Client: The target is a DOMON-like domain-containing protein from Bdellovibrio, possibly just one domain of it. The site is made largely of loops.

Target sequence: MNLLQPFVRTPLTEQFKISSDLQRVSSEKIEITFQFSGPLHKIQWPDPLIIESRQDELWKTTCLEAFLGAGSEPKDSYIEINCSPNGNWNAYSFSSYREGMTPSAHITVRLKEKSIQDQNAVFKIELHSTQAIATACIGLTAVTEFTDGEKAYWALRHPKSTADFHDKNGWKT

Starting minibinder: SFTRRPMLALLSRLRSAASRLIQQARRRYAGDGEEYRRAVREIRRLLRKQRAAIIEFYRRAQAGGDEALLEAYLQR

Predicted structure:
Amino acid sequence: MNLLQPFVRTPLTEQFKISSDLQRVSSEKIEITFQFSGPLHKIQWPDPLIIESRQDELWKTTCLEAFLGAGSEPKDSYIEINCSPNGNWNAYSFSSYREGMTPSAHITVRLKEKSIQDQNAVFKIELHSTQAIATACIGLTAVTEFTDGEKAYWALRHPKSTADFHDKNGWKT
Amino acid sequence: SFTRRPMLALLSRLRSAASRLIQQARRRYAGDGEEYRRAVREIRRLLRKQRAAIIEFYRRAQAGGDEALLEAYLQR
Repeated sequence: MNLLQPFVRTPLTEQFKISSDLQRVSSEKIEITFQFSGPLHKIQWPDPLIIESRQDELWKTTCLEAFLGAGSEPKDSYIEINCSPNGNWNAYSFSSYREGMTPSAHITVRLKEKSIQDQNAVFKIELHSTQAIATACIGLTAVTEFTDGEKAYWALRHPKSTADFHDKNGWKT
Repeated sequence: SFTRRPMLALLSRLRSAASRLIQQARRRYAGDGEEYRRAVREIRRLLRKQRAAIIEFYRRAQAGGDEALLEAYLQR
């Protein structure tokens, strides 16, 4: 498990720890775990769903994310996946740093497990692909919206003076 | 040629799932009409919200000519 760092440390973000890990199950299947500890009632959780579906702009509310690629240079292509705690999801391909964004036709995302308790939450996300997924370079990130309207941006590292999850210098190789 | 089949299939699944939740609420809150009505109101609120989000998502994909997104709906 890797501890995620908030982009800005505040009295609010100091009350939480968020960790994540990625495990390859096969060339076409990946599991990603997120663990939260802290006063979870202060997090704004998205509304429950009747059914889960593919949706855009999930990062505007509390959202779990991962970035996957074969290379760590700005010119290298990569995948971004988003999973809401309510199970809505998306997956995008990028041809280079923040360029060529298009929905992936090959990747589906499923929230396989969800537990939210007073002081702890666990989310287990399953990625399936019809093609082999490169994981030589990985970004693990989260957006938390708090009940007071503030947002925090959590990542393995924050290499810039702005929160930028697409910056591969913040990924793990 | 353009089709609305993936969106309509998803909306049909949404409607069916909502109907099942209402049936479950009726059984769960038998003898407590207030709790039953409160549960149904919440289910209907979520249904309206999700229906609107699905329609908007499909509308944006259609306007942008995004073949990959439209194909993803066909794959379930």

Consultant: The structures and binding effects here may be plausible, but all are computed, not measured.

Client: Does the binder bind the target better with A18K and A53H?

Consultant: No, it is predicted to bind far worse, with no reliable placement. Originally A18 rests on target I50 and A53 grazes target Q55. Larger side chains may not fit, though neither swap is tested alone.

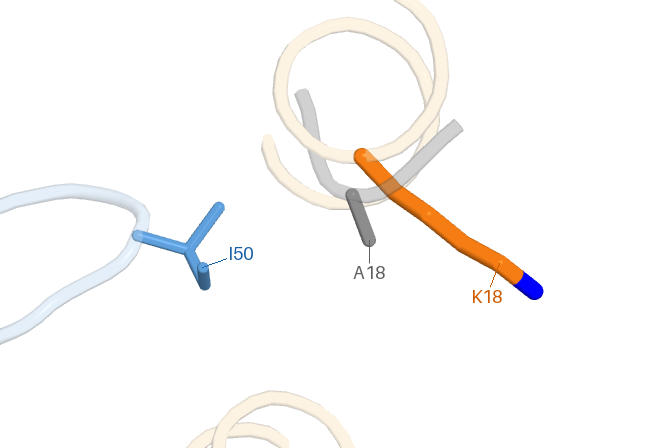
A18K beside target I50, with the old side chain gray, the new one orange and the target blue. Here and below, any dashes link polar atoms that lie close in one sampled model; the text follows the consensus of the predictions, so the two can differ.

Client: How do Q50S and F57L change binding?

Consultant: They sharply erode predicted binding, leaving no trustworthy pose. Binder Q50 hydrogen-bonds to the backbone of target I50 and I51, while F57 lies against target R54, Q55 and D56. Smaller replacements probably cannot reach as well.

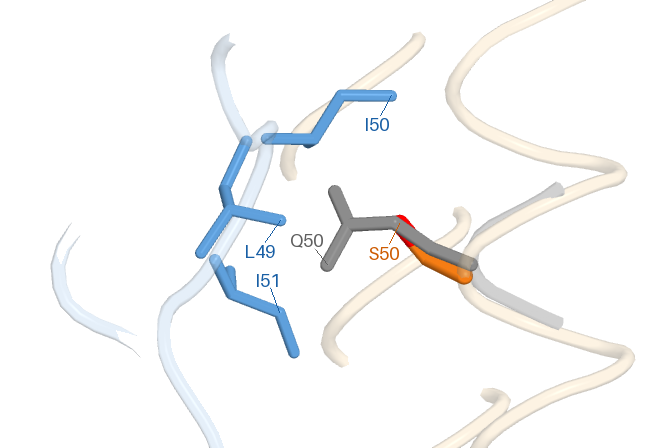
Q50S, laid onto the earlier pose, with target L49, I50 and I51.

Client: Should I54M go into affinity maturation?

Consultant: Optional; predicted binding seems unaffected. I54 skims target S53 and Q55. Methionine settles against target I51, but binder L10 loses that contact, perhaps an even trade. The starting design remains the incumbent.

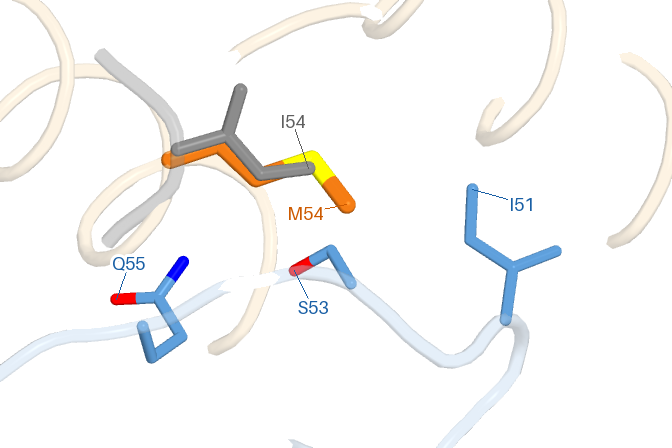
I54M with target I51, S53 and Q55.

Client: Is binding better with L74Q?

Consultant: Yes, it is predicted to be better, and this becomes the incumbent. In the binder's tail, L74 has no stable contact, and glutamine only brushes target R98. Binder L10 also gains target S53, but these small changes hardly explain the result.

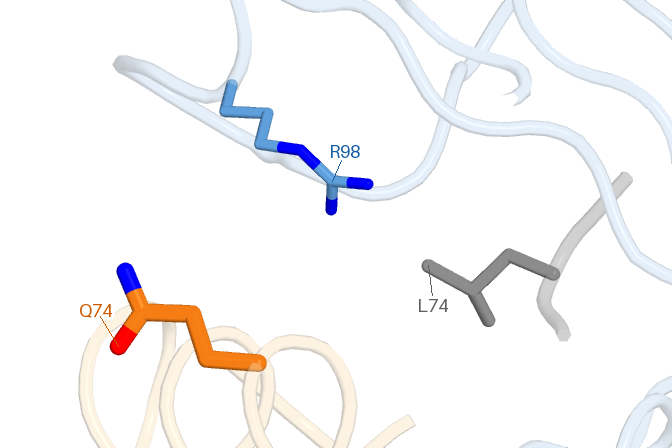
L74Q near target R98, with the old binder laid onto the new pose.

Client: What do L70R and E71L do to binding?

Consultant: They boost predicted binding, and both carry forward. In helix 3, position 70 trades packing on target M101 for a salt bridge to target E57, despite the target's positive K60 nearby. Position 71, previously unengaged, now nestles against target D56, E57, W59 and M101. Leucine plausibly suits this partly acidic, partly hydrophobic patch better than glutamate, though the credit cannot be divided.

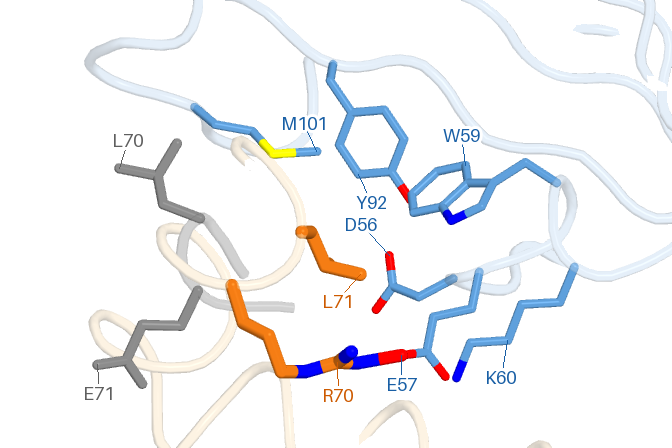
L70R and E71L with target D56, E57, W59, K60 and M101, the old binder laid onto the new pose.

Client: Should P6D, A9D and A68M go into maturation?

Consultant: Yes; together they seem to boost modelled binding, and they join the incumbent. A68 barely reaches target M101, whereas methionine spreads over target Y92, M101, T102 and P103. Positions 6 and 9 make no lasting contact before or after. The added packing could help, but this step does not isolate it.

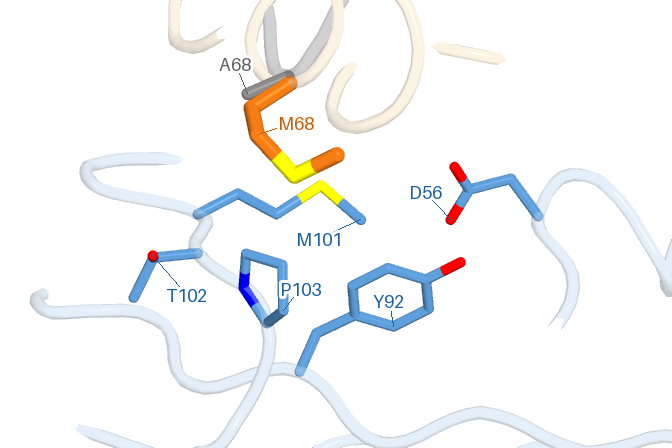
A68M with target Y92, M101, T102 and P103.

Client: Does it bind better with A17G and M68A?

Consultant: No, the prediction is about the same, so the incumbent stays. Position 68 shrinks back to grazing target M101, and position 17 remains marginal. Binder R13 gains target I51, while L10 and A18 lose packing on target I51 and I50. Methionine's extra contacts may therefore be dispensable.

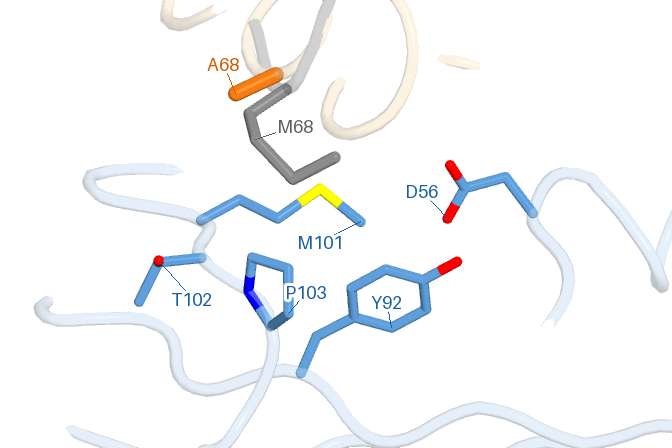
M68A with target Y92, M101, T102 and P103.

Client: Explain briefly how A17P and A72G change binding.

Consultant: They erode predicted binding. G72 keeps the backbone hydrogen bond to target R98 but loses alanine's packing on target M101. P17 and binder L47 meet target I50 as binder L21 and L46 leave it. Proline and glycine both tend to destabilize helices, so either could contribute.

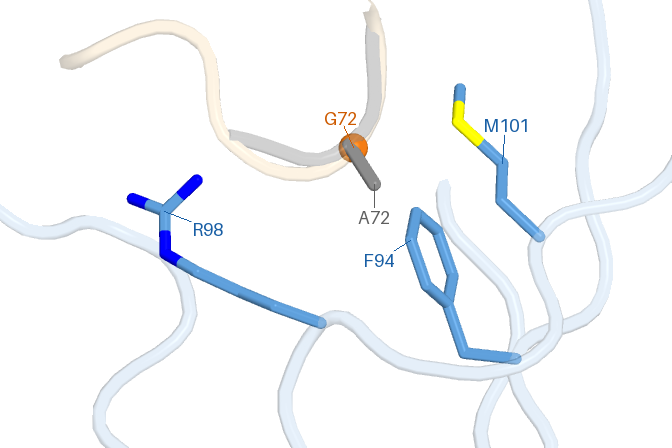
A72G with target F94, R98 and M101.

Client: Does A17N belong in the maturation round?

Consultant: Optional; computed binding seems unaffected, and A17 stays. Alanine lightly touches target I50 and I51, while asparagine hydrogen-bonds to that I50's backbone. The bond may only repay the cost of shedding water.

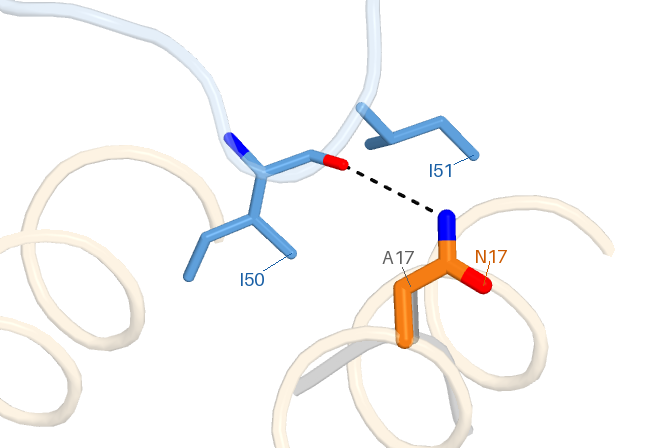
A17N with target I50 and I51.

Client: Is binding better with F57K, A72K and Y73N?

Consultant: No, it is predicted to be worse. K57 replaces packing along target R54 to D56 with a hydrogen bond to R54's backbone. N73 loses tyrosine's packing on target R98 and hydrogen bond to target E99. K72 gains a salt bridge to E99, apparently too little to offset losing the aromatic rings.

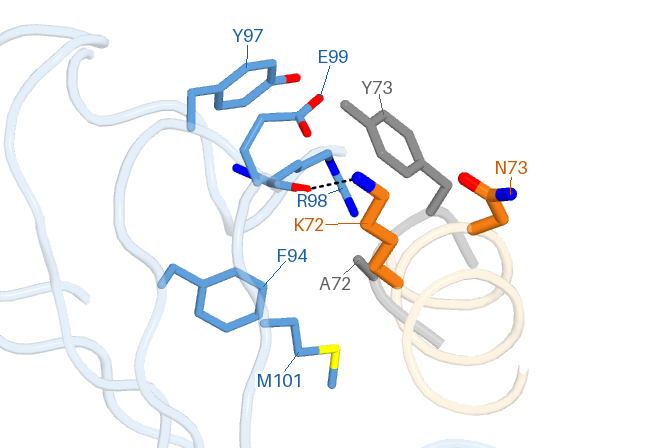
A72K and Y73N with target R98, E99 and M101.

Client: How do A53E and F57L affect binding?

Consultant: They severely erode predicted binding. Leucine only skims target R54, Q55 and D56, where phenylalanine packs. Position 53 still grazes target Q55, now carrying a charge. Every step replacing F57 so far fares badly, suggesting the ring matters, although other swaps always accompany it.

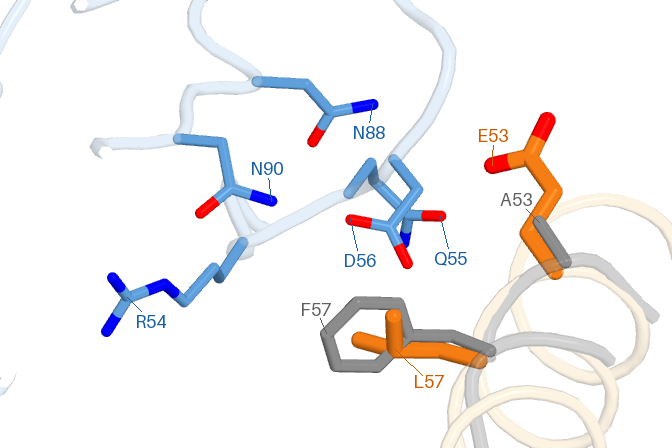
F57L and A53E with target R54, Q55 and D56.

Client: Should L10E go into maturation?

Consultant: Optional; modelled binding seems unchanged, and the incumbent stands. Leucine's packing on target I51 and S53 fades to glancing contact. Binder F2 picks up target R54 and P103, possibly compensating.

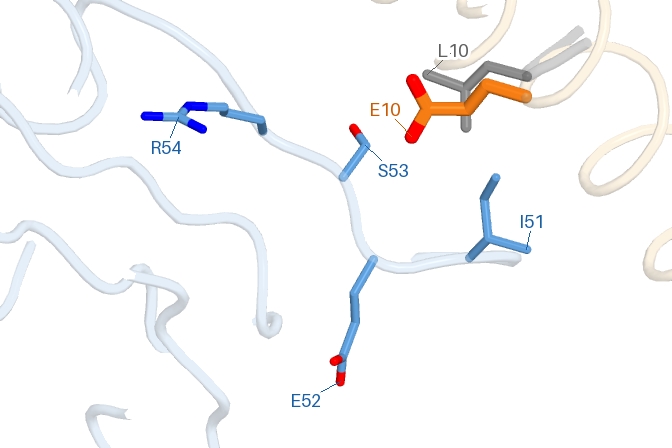
L10E with target I51, E52, S53 and R54.

Client: Does L21I make it bind better?

Consultant: No, it is expected to bind about the same, so L21 stays. Both side chains rest on target I50, which seems to accept either hydrophobic shape here.

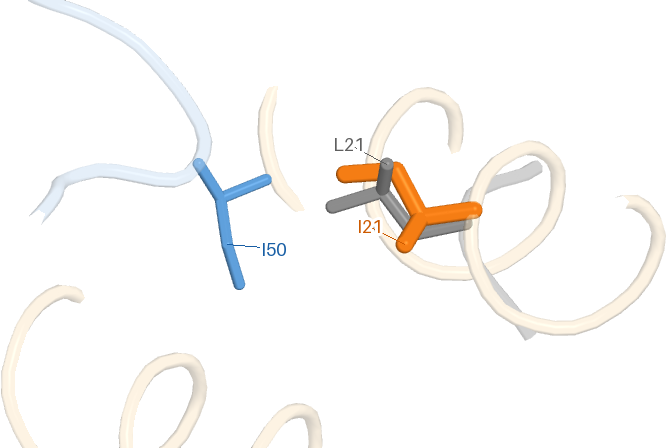
L21I with target I50.

Client: What happens to binding with L14E, L47W and R76K?

Consultant: Predicted binding erodes drastically, and no dependable pose emerges. In the incumbent, L14 covers target I50 and I51, and L47 brushes I50. Binder R76 lies against target W59, Y153 and F165, forms salt bridges with target E65 and E80, and hydrogen-bonds to target H166. Charge on a hydrophobic patch, tryptophan's bulk or the loss of arginine's flat, multiply bonding head could each be responsible.

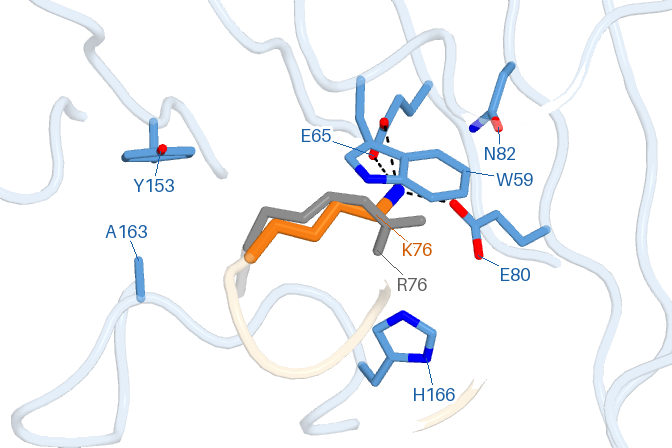
R76K with target W59, E65, E80, Y153 and H166.

Client: Should L10I, K49L and M68I go into maturation?

Consultant: No; they seem to undermine predicted binding. I10 scarcely reaches target I51, I68 keeps only target M101, and K49L removes a salt bridge to target D47. Since positions 10 and 68 tolerate other swaps, the bridge is my suspect, though unproven.

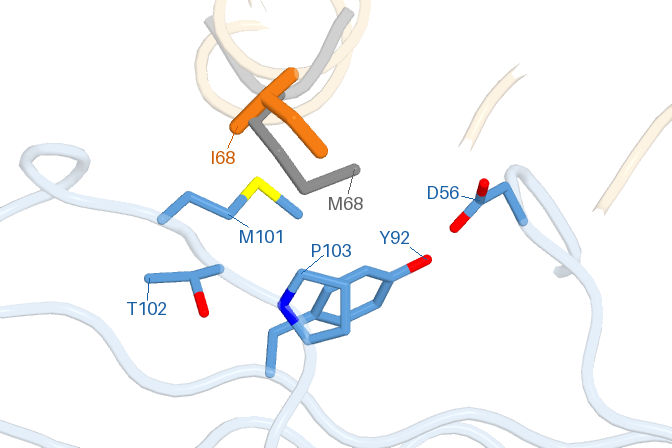
M68I with target Y92, M101, T102 and P103.

Client: Is binding better with L10M?

Consultant: No, it is computed to be about the same, and L10 stays. Methionine preserves leucine's packing on target I51 and S53, as suits a similar hydrophobic chain. Binder F2 gains target R54 and P103 without evident benefit.

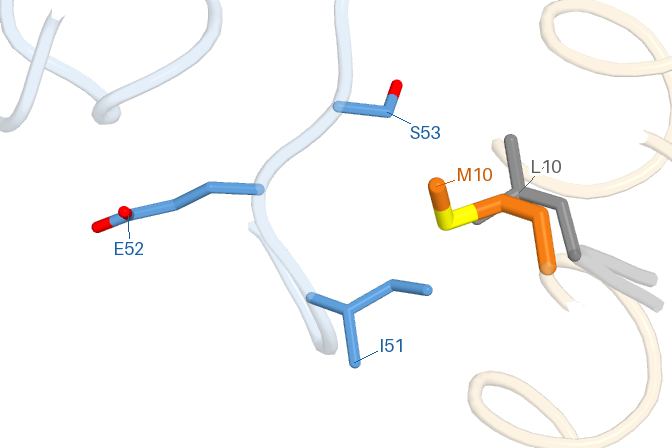
L10M with target I51, E52 and S53.

Client: Which design comes out best?

Consultant: The one carrying P6D, A9D, A68M, L70R, E71L and L74Q. It is predicted to bind far better than the start, with a confidently modelled interface.

Final sequence: SFTRRDMLDLLSRLRSAASRLIQQARRRYAGDGEEYRRAVREIRRLLRKQRAAIIEFYRRAQAGGDEMLRLAYQQR

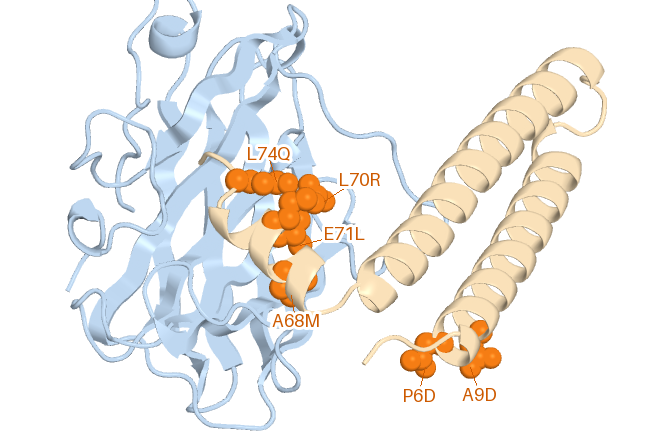
The final complex, with the target pale blue, the binder pale orange and side chains differing from the start as orange spheres.

Client: What does this target want from a binder?

Consultant: The predictions favor hydrophobic side chains at binder 14, 21 and 46, plus a small one at 18, around target I50, with Q50 bonding to the backbone there. They favor aromatic F57 along target R54 to D56, and positive charges at 45 and 49 facing target D47 and at 60 and 70 facing target E57.

Toward the binder's tail, they favor L71 against target W59 and M101, A72 and Y73 beside target R98, polar Q74 bonding to target E57 and W59, and R76 among the target's aromatic rings and glutamates. Binder positions 10, 17 and 68 allow some variety.

They argue against helix breakers, charge or bulk crowding target I50, and giving up the aromatic rings or salt bridges, though these warnings all come from combined swaps.